# Successive Substitutions in a Nanobody against Copper Resistance Protein CopC

The target is copper resistance protein CopC from Hyphomicrobiales.

Target sequence: MQRLLLIALAALTFTTAEATAHAHLKVSSPAAEATVPVAPTEVTITFTEALEGNLSRISIKDGAGTPVDGGDTHVVAGGDNKTLAVSVKGLAAGTYRVDWSAASVDTHKTTGSFQFTIKP

Starting design, a nanobody, numbered sequentially along the chain shown: QVQLVETGGGLVQAGGSLRLSCAASGNISSFRSMGWYRQAPGKQRELVAAIYRNGRTNYADSVQGRFTISRDNAKNAVYLQMNSLTPEDTAVYFCNAVGEGPTVSEIPELYWGQGTQVTVSS

Here is the predicted structure of the unmutated complex.
Amino acid sequence: MQRLLLIALAALTFTTAEATAHAHLKVSSPAAEATVPVAPTEVTITFTEALEGNLSRISIKDGAGTPVDGGDTHVVAGGDNKTLAVSVKGLAAGTYRVDWSAASVDTHKTTGSFQFTIKP
Amino acid sequence: QVQLVETGGGLVQAGGSLRLSCAASGNISSFRSMGWYRQAPGKQRELVAAIYRNGRTNYADSVQGRFTISRDNAKNAVYLQMNSLTPEDTAVYFCNAVGEGPTVSEIPELYWGQGTQVTVSS
């Protein structure tokens, strides 16, 4: 009886106390590694955790390594605070590298990258 | 060294207006963004409004249509016009600026003002 109660309490504390999660990429638009026929006007990335927008960033470069994003990375308003967006404009056909960093609300930081291709 | 100084806080009745000012000691055109956060007692600090280098603005849903952020690069200042205030807007308001490092992986430099109290009475 007493040993079963201790095991249940230990299991609850392990599952509740250790749930500090890093933000992971869940979905993006354009999708990672996608080929799209129409140039986007923004790039979005949805993460698994709510974000600190001023500690998070999306950087987009063309095939020559030239920055092409608007430098306006922000958390999309009106939702669950898990989506970053950055503006882009006038993208030509070609492949683009997206580098991102995401800071969760408790300031744990993750980074990653993906590409997308514009092919009309 | 960048210093941010907020002015314009105070006590106002519900339905009233205030204009917050944030003066910067450095060149604000070099920041990725500047903006305003607020923190009410017992609550988490939350974004109110931001303005980015490219002129894009972003607002919290709770203030959309009532608050307007603006920037004057010549005066090195950012402003928050707050209209139609309600008691739920009562908080300390902080000016914020975000420096931008050369790479995505670098932690941005964050600058904060000391805050200015806004109190909205019913």

Every structure and every outcome below is computed by a prediction model; nothing here has been measured in an assay.

Trial 1. The first candidate carries R32H/E106W. In the starting design, R32 in CDR1 hydrogen-bonds to the backbone of target residues G53, N54 and S56, while E106 in CDR3 uses its own backbone to hydrogen-bond to target K109. Under the R32H/E106W variant, interaction with the target is predicted to be disfavoured, and the starting design remains the running best. The model does not place either new side chain reliably, so their contacts cannot be read. Histidine is shorter than arginine and may not reach the same backbone, but the pair was tested together and neither substitution can be blamed alone.

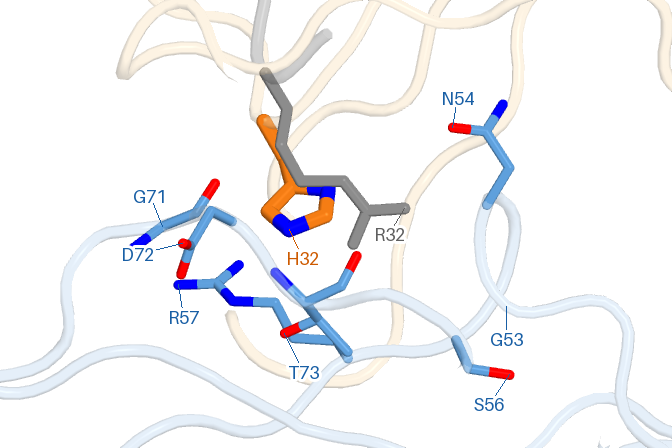
Close-up of R32H, with the old side chain in gray, the new one in orange and target residues G53, N54, S56, R57, G71, D72 and T73 in blue. The close-ups each come from a single predicted structure, whose polar contacts are dashed; the description keeps to bonds found in a majority of the models.

Trial 2. The next candidate is V104W, in CDR3. V104 packs against target residues R57, S59, D99, W100 and S101, and its backbone hydrogen-bonds to S101. Relative to the running best, V104W is predicted to weaken the association with the target, so the starting design is retained. The variant's pose is too uncertain to show what W104 would touch. A likely reason is size: valine is small and already has target residues close around it, and tryptophan is far bulkier.

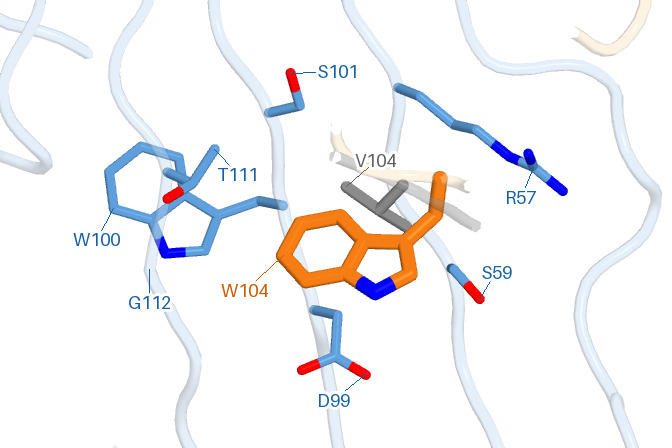
Close-up of V104W, with target residues R57, S59, D99, W100, S101, T111 and G112.

Trial 3. This candidate combines two CDR3 substitutions, N96T/P108G. N96 only grazes target N54, whereas P108 packs against target L55. The predicted change in binding for N96T/P108G is a decrease, and the starting design stays in place. No dependable contacts are available for T96 or G108. Glycine has no side chain with which to cover L55, which may contribute, but the separate effects of the two substitutions remain unresolved.

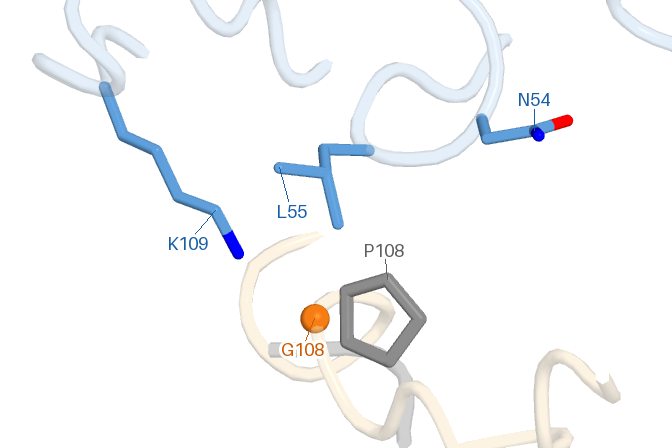
Close-up of P108G, with target residues N54, L55 and K109.

Trial 4. The candidate is L110F, near the end of CDR3, where L110 packs against target L55. L110F is predicted to render the binder much less potent at binding the target than the running best, and it is not carried forward. The modelled position of F110 is not trustworthy enough to describe. Both side chains are nonpolar, so polarity is not the obvious problem; the larger aromatic ring may simply fit less well than leucine.

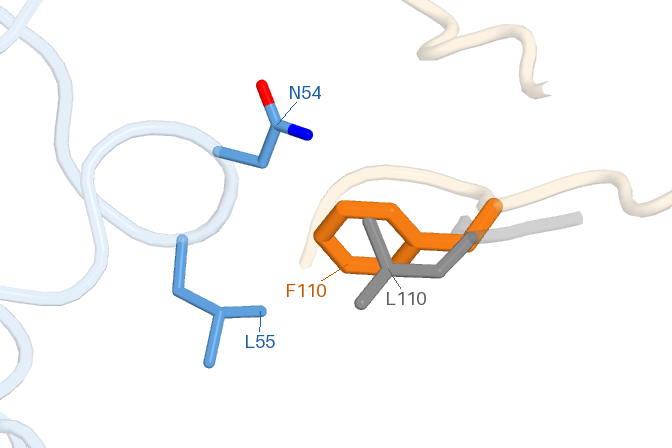
Close-up of L110F, with target residues N54 and L55.

Trial 5. Position 104 is revisited with V104H. The valine being replaced still packs against target R57, S59, D99, W100 and S101, with its backbone bonded to S101. The V104H variant is predicted to bind the target far less tightly than the running best, which is still the starting design. The interface of this variant is not resolved with confidence. Histidine is both larger and more polar than valine, and either property may be unwelcome where a compact nonpolar side chain sits.

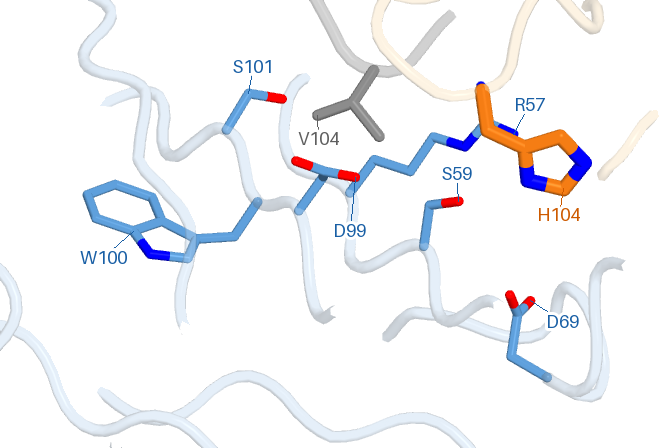
Close-up of V104H, laid onto the earlier design's pose, with target residues R57, S59, D69, D99, W100 and S101.

Trial 6. The candidate is R32Y, in CDR1. R32 reaches the backbone of target G53, N54 and S56 through hydrogen bonds. Under the R32Y variant, interaction with the target is predicted to be favoured, and this candidate becomes the running best. Y32 packs against target R57, G71, D72 and T73, and its side chain hydrogen-bonds to T73 and to the backbone of D72 and T73. In exchange, the binder's E100 loses its packing and salt bridge with target R57, and G101 loses a backbone hydrogen bond to the same residue. Tyrosine probably suits this spot because it offers both an aromatic surface and a polar hydroxyl.

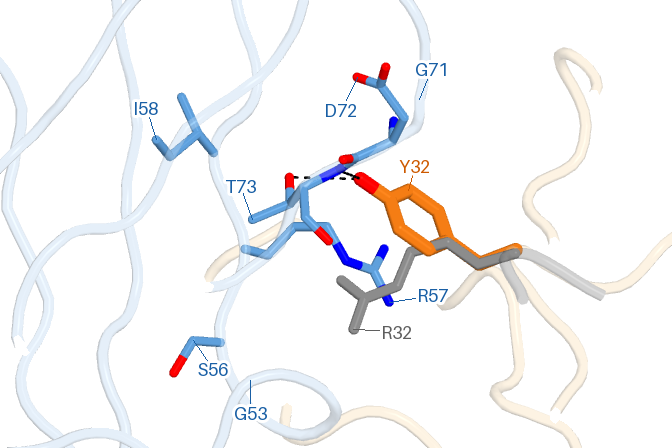
Close-up of R32Y, with target residues G53, S56, R57, I58, G71, D72 and T73.

Trial 7. Two neighbouring CDR2 substitutions, R53T/N54H, are made on the R32Y design. R53 has no steady contact with the target, but the binder's N54 packs against target D72, hydrogen-bonds to it, and also hydrogen-bonds to the backbone of target G70. Relative to the running best, R53T/N54H is predicted to weaken the association with the target greatly, and it is set aside. The new side chains cannot be located with confidence. The loss of asparagine's compact amide is a plausible cause, although R53T was not tested separately.

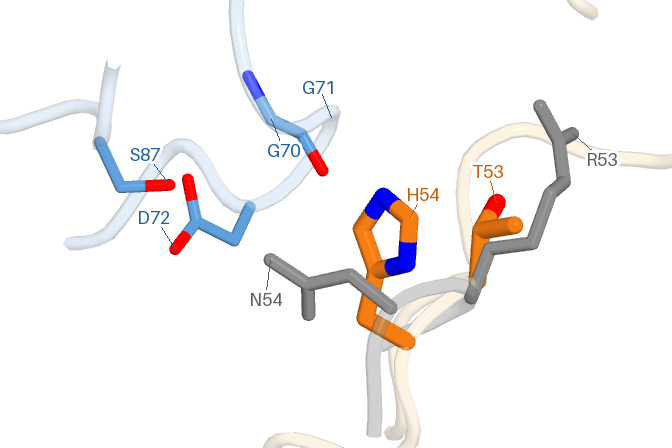
Close-up of R53T/N54H, with target residues G70, G71, D72 and S87.

Trial 8. The candidate is R56F, in CDR2. R56 packs against target D72 and H74 and hydrogen-bonds to H74. The predicted change in binding for R56F is an increase, so the running best now carries R32Y and R56F. F56 keeps the packing against D72 and H74 but gives up the hydrogen bond. The gain may come from a flat, nonpolar ring resting on H74 better than a flexible, charged chain does.

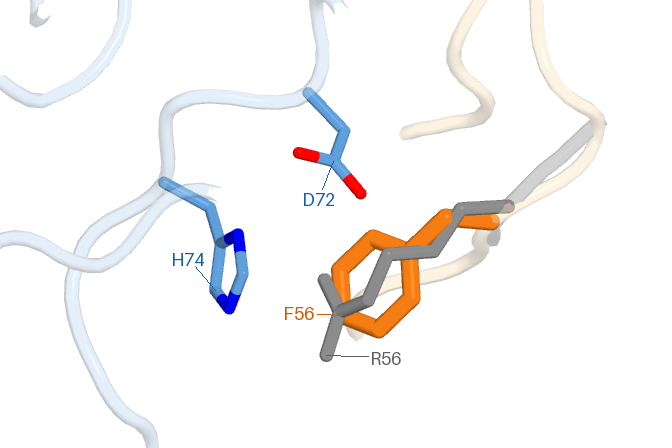
Close-up of R56F, with target residues D72 and H74.

Trial 9. This candidate carries V98T/G101P, both in CDR3. V98 packs against target N54; G101, since the change at position 32, has no steady target contact. V98T/G101P is predicted to render the binder more potent at binding the target than the running best, and both substitutions are carried forward. T98 still packs against N54, P101 remains without steady contact, and the backbone hydrogen bond from V104 to target S101 disappears. These contacts do not explain the improvement. Proline may stiffen the loop, but the two contributions cannot be separated.

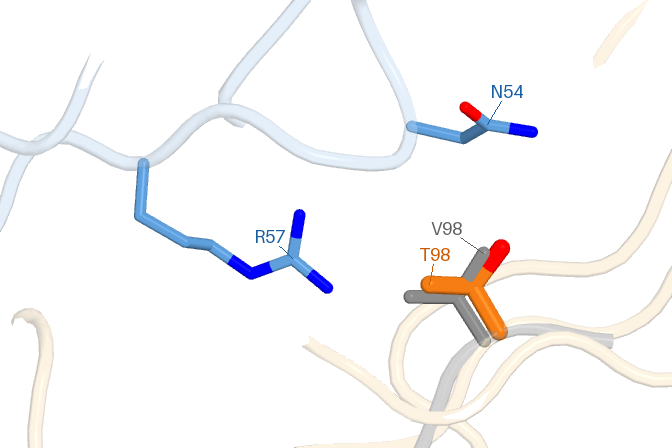
Close-up of V98T, with target residues N54 and R57.

Trial 10. The newly introduced threonine, which packs against target N54, is replaced in T98Q. The T98Q variant is predicted to bind the target far less tightly than the running best, and T98 is kept. Q98 packs against both N54 and R57 of the target and hydrogen-bonds to R57. Backbone hydrogen bonds also appear from V104 to S101 and from E106 to K109. The added contacts therefore fail to account for the loss; the longer, more flexible glutamine may be costly to accommodate.

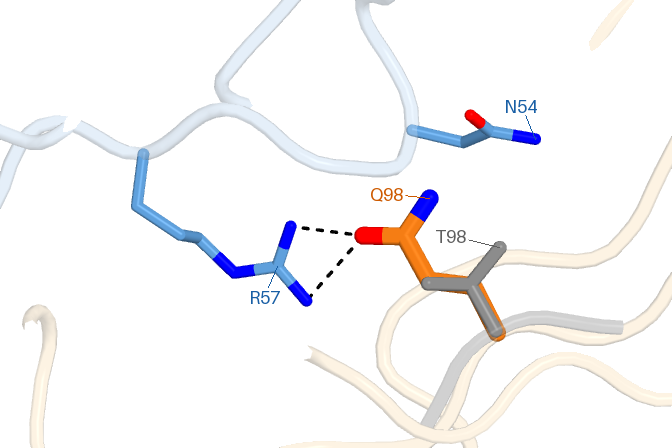
Close-up of T98Q, with target residues N54 and R57.

Trial 11. The candidate is L110E. In the running best, L110 packs against target N54 and L55. Under the L110E variant, interaction with the target is predicted to be strongly disfavoured, and the substitution is dropped. E110 hydrogen-bonds to N54 and still packs against L55. T98 gains a hydrogen bond to R57, and the backbones of V104 and E106 gain bonds to S101 and K109, while Y52 loses its bond to the backbone of T73. Placing a charge beside nonpolar L55 is a likely penalty that these gains do not offset.

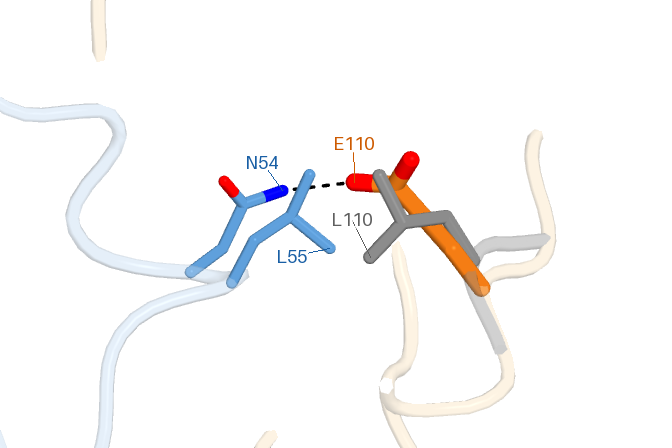
Close-up of L110E, with target residues N54 and L55.

Trial 12. Y32R restores the original arginine within the improved design. Y32 packs against target R57, G71, D72 and T73 and hydrogen-bonds to T73 and to the backbone of D72 and T73. Relative to the running best, Y32R is predicted to weaken the association with the target, so tyrosine stays. R32 bonds only to the backbone of S56 and lies near the like-charged R57. E100 recovers its packing and salt bridge with R57, and P101 gains a backbone hydrogen bond to it, but G99 loses its own and P108 no longer packs there. Repulsion between the two arginines may contribute.

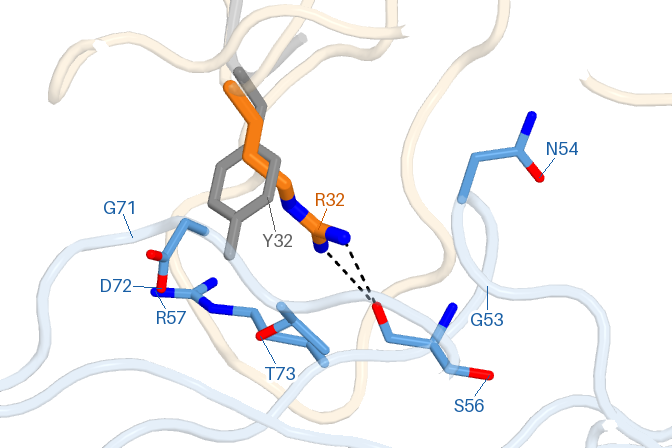
Close-up of Y32R, with target residues G53, N54, S56, R57, G71, D72 and T73.

Trial 13. The candidate is N96H, in CDR3, where N96 makes only marginal contact with target N54. The predicted change in binding for N96H is a decrease, and the running best is unchanged. H96 has no steady contact with the target, and Y52 loses its hydrogen bond to the backbone of T73. That lost bond may matter, but the contacts do not show how a change at position 96 would cause it.

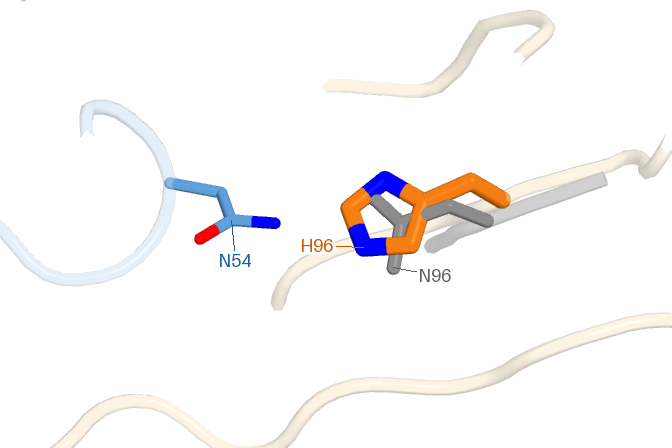
Close-up of N96H, with target residue N54.

Trial 14. F56H/T98V alters two positions changed earlier. F56 packs against target D72 and H74, and T98 against target N54. F56H/T98V is predicted to render the binder less potent at binding the target than the running best, and neither substitution is retained. H56 keeps the packing and adds a hydrogen bond to D72, whereas V98 merely brushes N54 and R57. D61 gains a bond to the backbone of G78, V104 and E106 gain backbone bonds to S101 and K109, and P108 loses its packing on R57. The weaker contact at position 98 may contribute, but the pair does not isolate it.

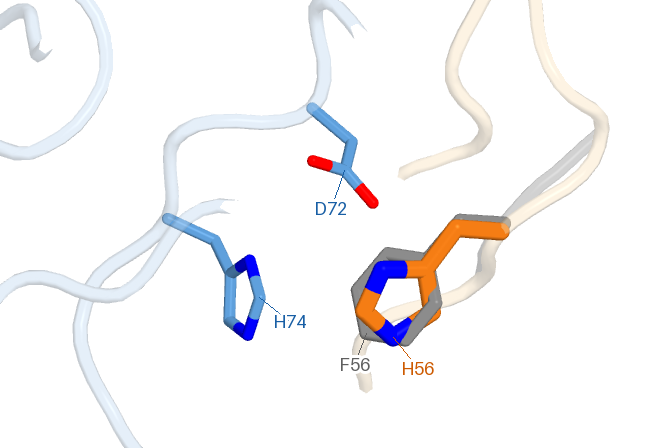
Close-up of F56H, with target residues D72 and H74.

Trial 15. Y32L replaces the CDR1 tyrosine, with its packing on target R57, G71, D72 and T73 and its hydrogen bonds to D72 and T73. The Y32L variant is predicted to bind the target far less tightly than the running best, which keeps Y32. L32 makes only light contact with R57 and G71. T98 loses its packing on N54 and G99 its backbone bond to R57, though V104 gains one to S101. Leucine has neither an aromatic ring nor a hydroxyl, which probably explains much of the loss.

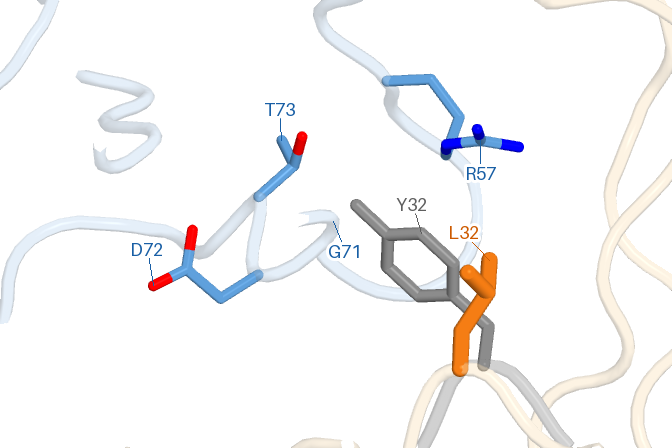
Close-up of Y32L, with target residues R57, G71, D72 and T73.

Trial 16. F56Y/L110F changes one residue that packs against target D72 and H74 and another that packs against target N54 and L55. Under the F56Y/L110F variant, interaction with the target is predicted to be strongly disfavoured, and the running best stands. Y56 keeps its packing and adds a hydrogen bond to H74; F110 keeps its packing too. D61 gains a bond to the backbone of G78, but N58 loses one to the backbone of V75, T98 its packing on N54, and G99 its backbone bond to R57. The bulk of F110 is a plausible cause, given the earlier result for L110F alone, but F56Y is not cleared.

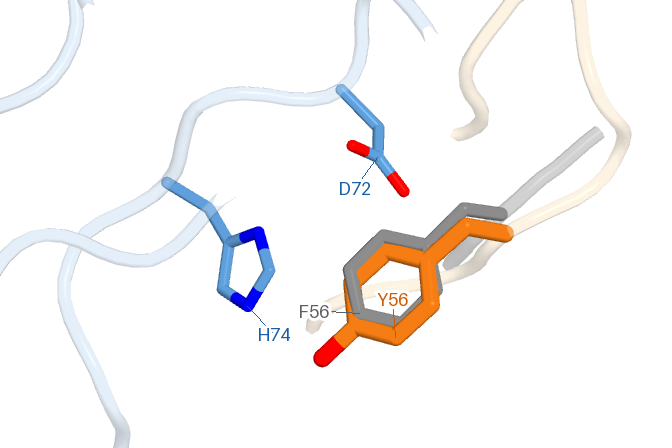
Close-up of F56Y, with target residues D72 and H74.

Trial 17. The candidate is N54D, in CDR2. The binder's N54 packs against target D72, hydrogen-bonds to it, and bonds to the backbone of target G70. Relative to the running best, N54D is predicted to weaken the association with the target greatly, and asparagine is retained. The variant's contacts cannot be assigned reliably. Aspartate would bring a negative charge close to the negatively charged D72, so repulsion is a likely reason.

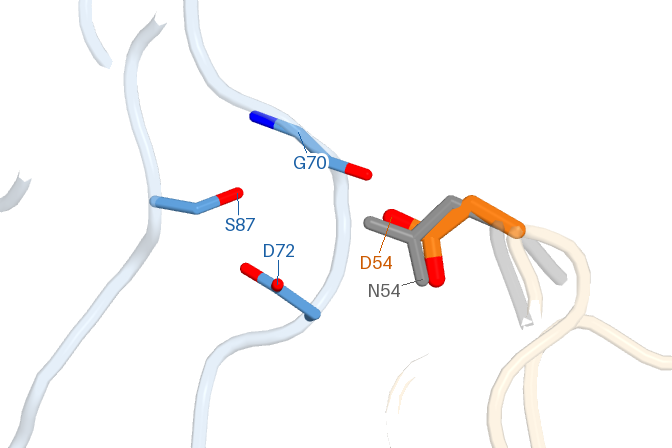
Close-up of N54D, laid onto the earlier design's pose, with target residues G70, D72 and S87.

The overall best is the candidate from trial 9, which carries R32Y/R56F/V98T/G101P and is predicted to bind far better than the starting design.

Final design: QVQLVETGGGLVQAGGSLRLSCAASGNISSFYSMGWYRQAPGKQRELVAAIYRNGFTNYADSVQGRFTISRDNAKNAVYLQMNSLTPEDTAVYFCNATGEPPTVSEIPELYWGQGTQVTVSS

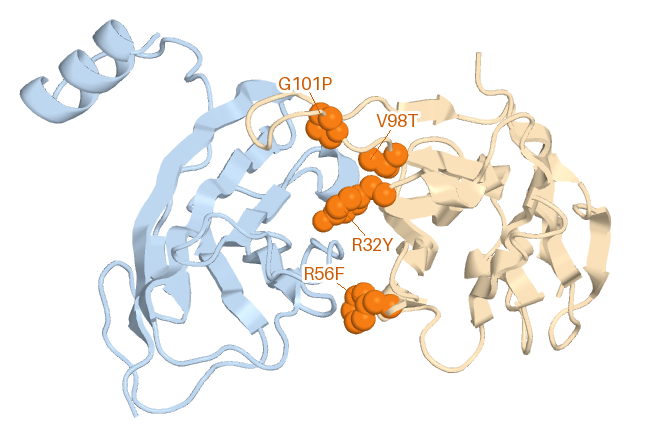
The whole final complex, with the target in pale blue, the binder in pale orange and the side chains that differ from the start as orange spheres.

For this target, the predictions favor a binder that covers the loop from G70 to V75 with CDR1 and CDR2 while CDR3 holds N54, L55 and R57. Position 32 wants a side chain that is both aromatic and able to hydrogen-bond: tyrosine is preferred to arginine and leucine, even though arginine restores a salt bridge elsewhere. Position 54 appears to need asparagine beside target D72; aspartate is strongly disfavoured, and histidine fared badly in a pair. At position 56, phenylalanine is favored over arginine, while histidine and tyrosine were tried only in losing pairs and remain uncertain.

In CDR3, position 104 favors a small nonpolar valine over tryptophan or histidine, and position 110 favors leucine over phenylalanine or glutamate. Threonine at position 98 is clearly preferred to glutamine, but its advantage over valine is not isolated, nor is the value of proline at position 101. Asparagine at position 96 is preferred to histidine despite its slight contact. The predictions advise against excess bulk at positions 104 and 110, negative charge near D72 or L55, and positive charge near R57. They also caution against judging a substitution by added hydrogen bonds alone, since several candidates gained them and still lost ground.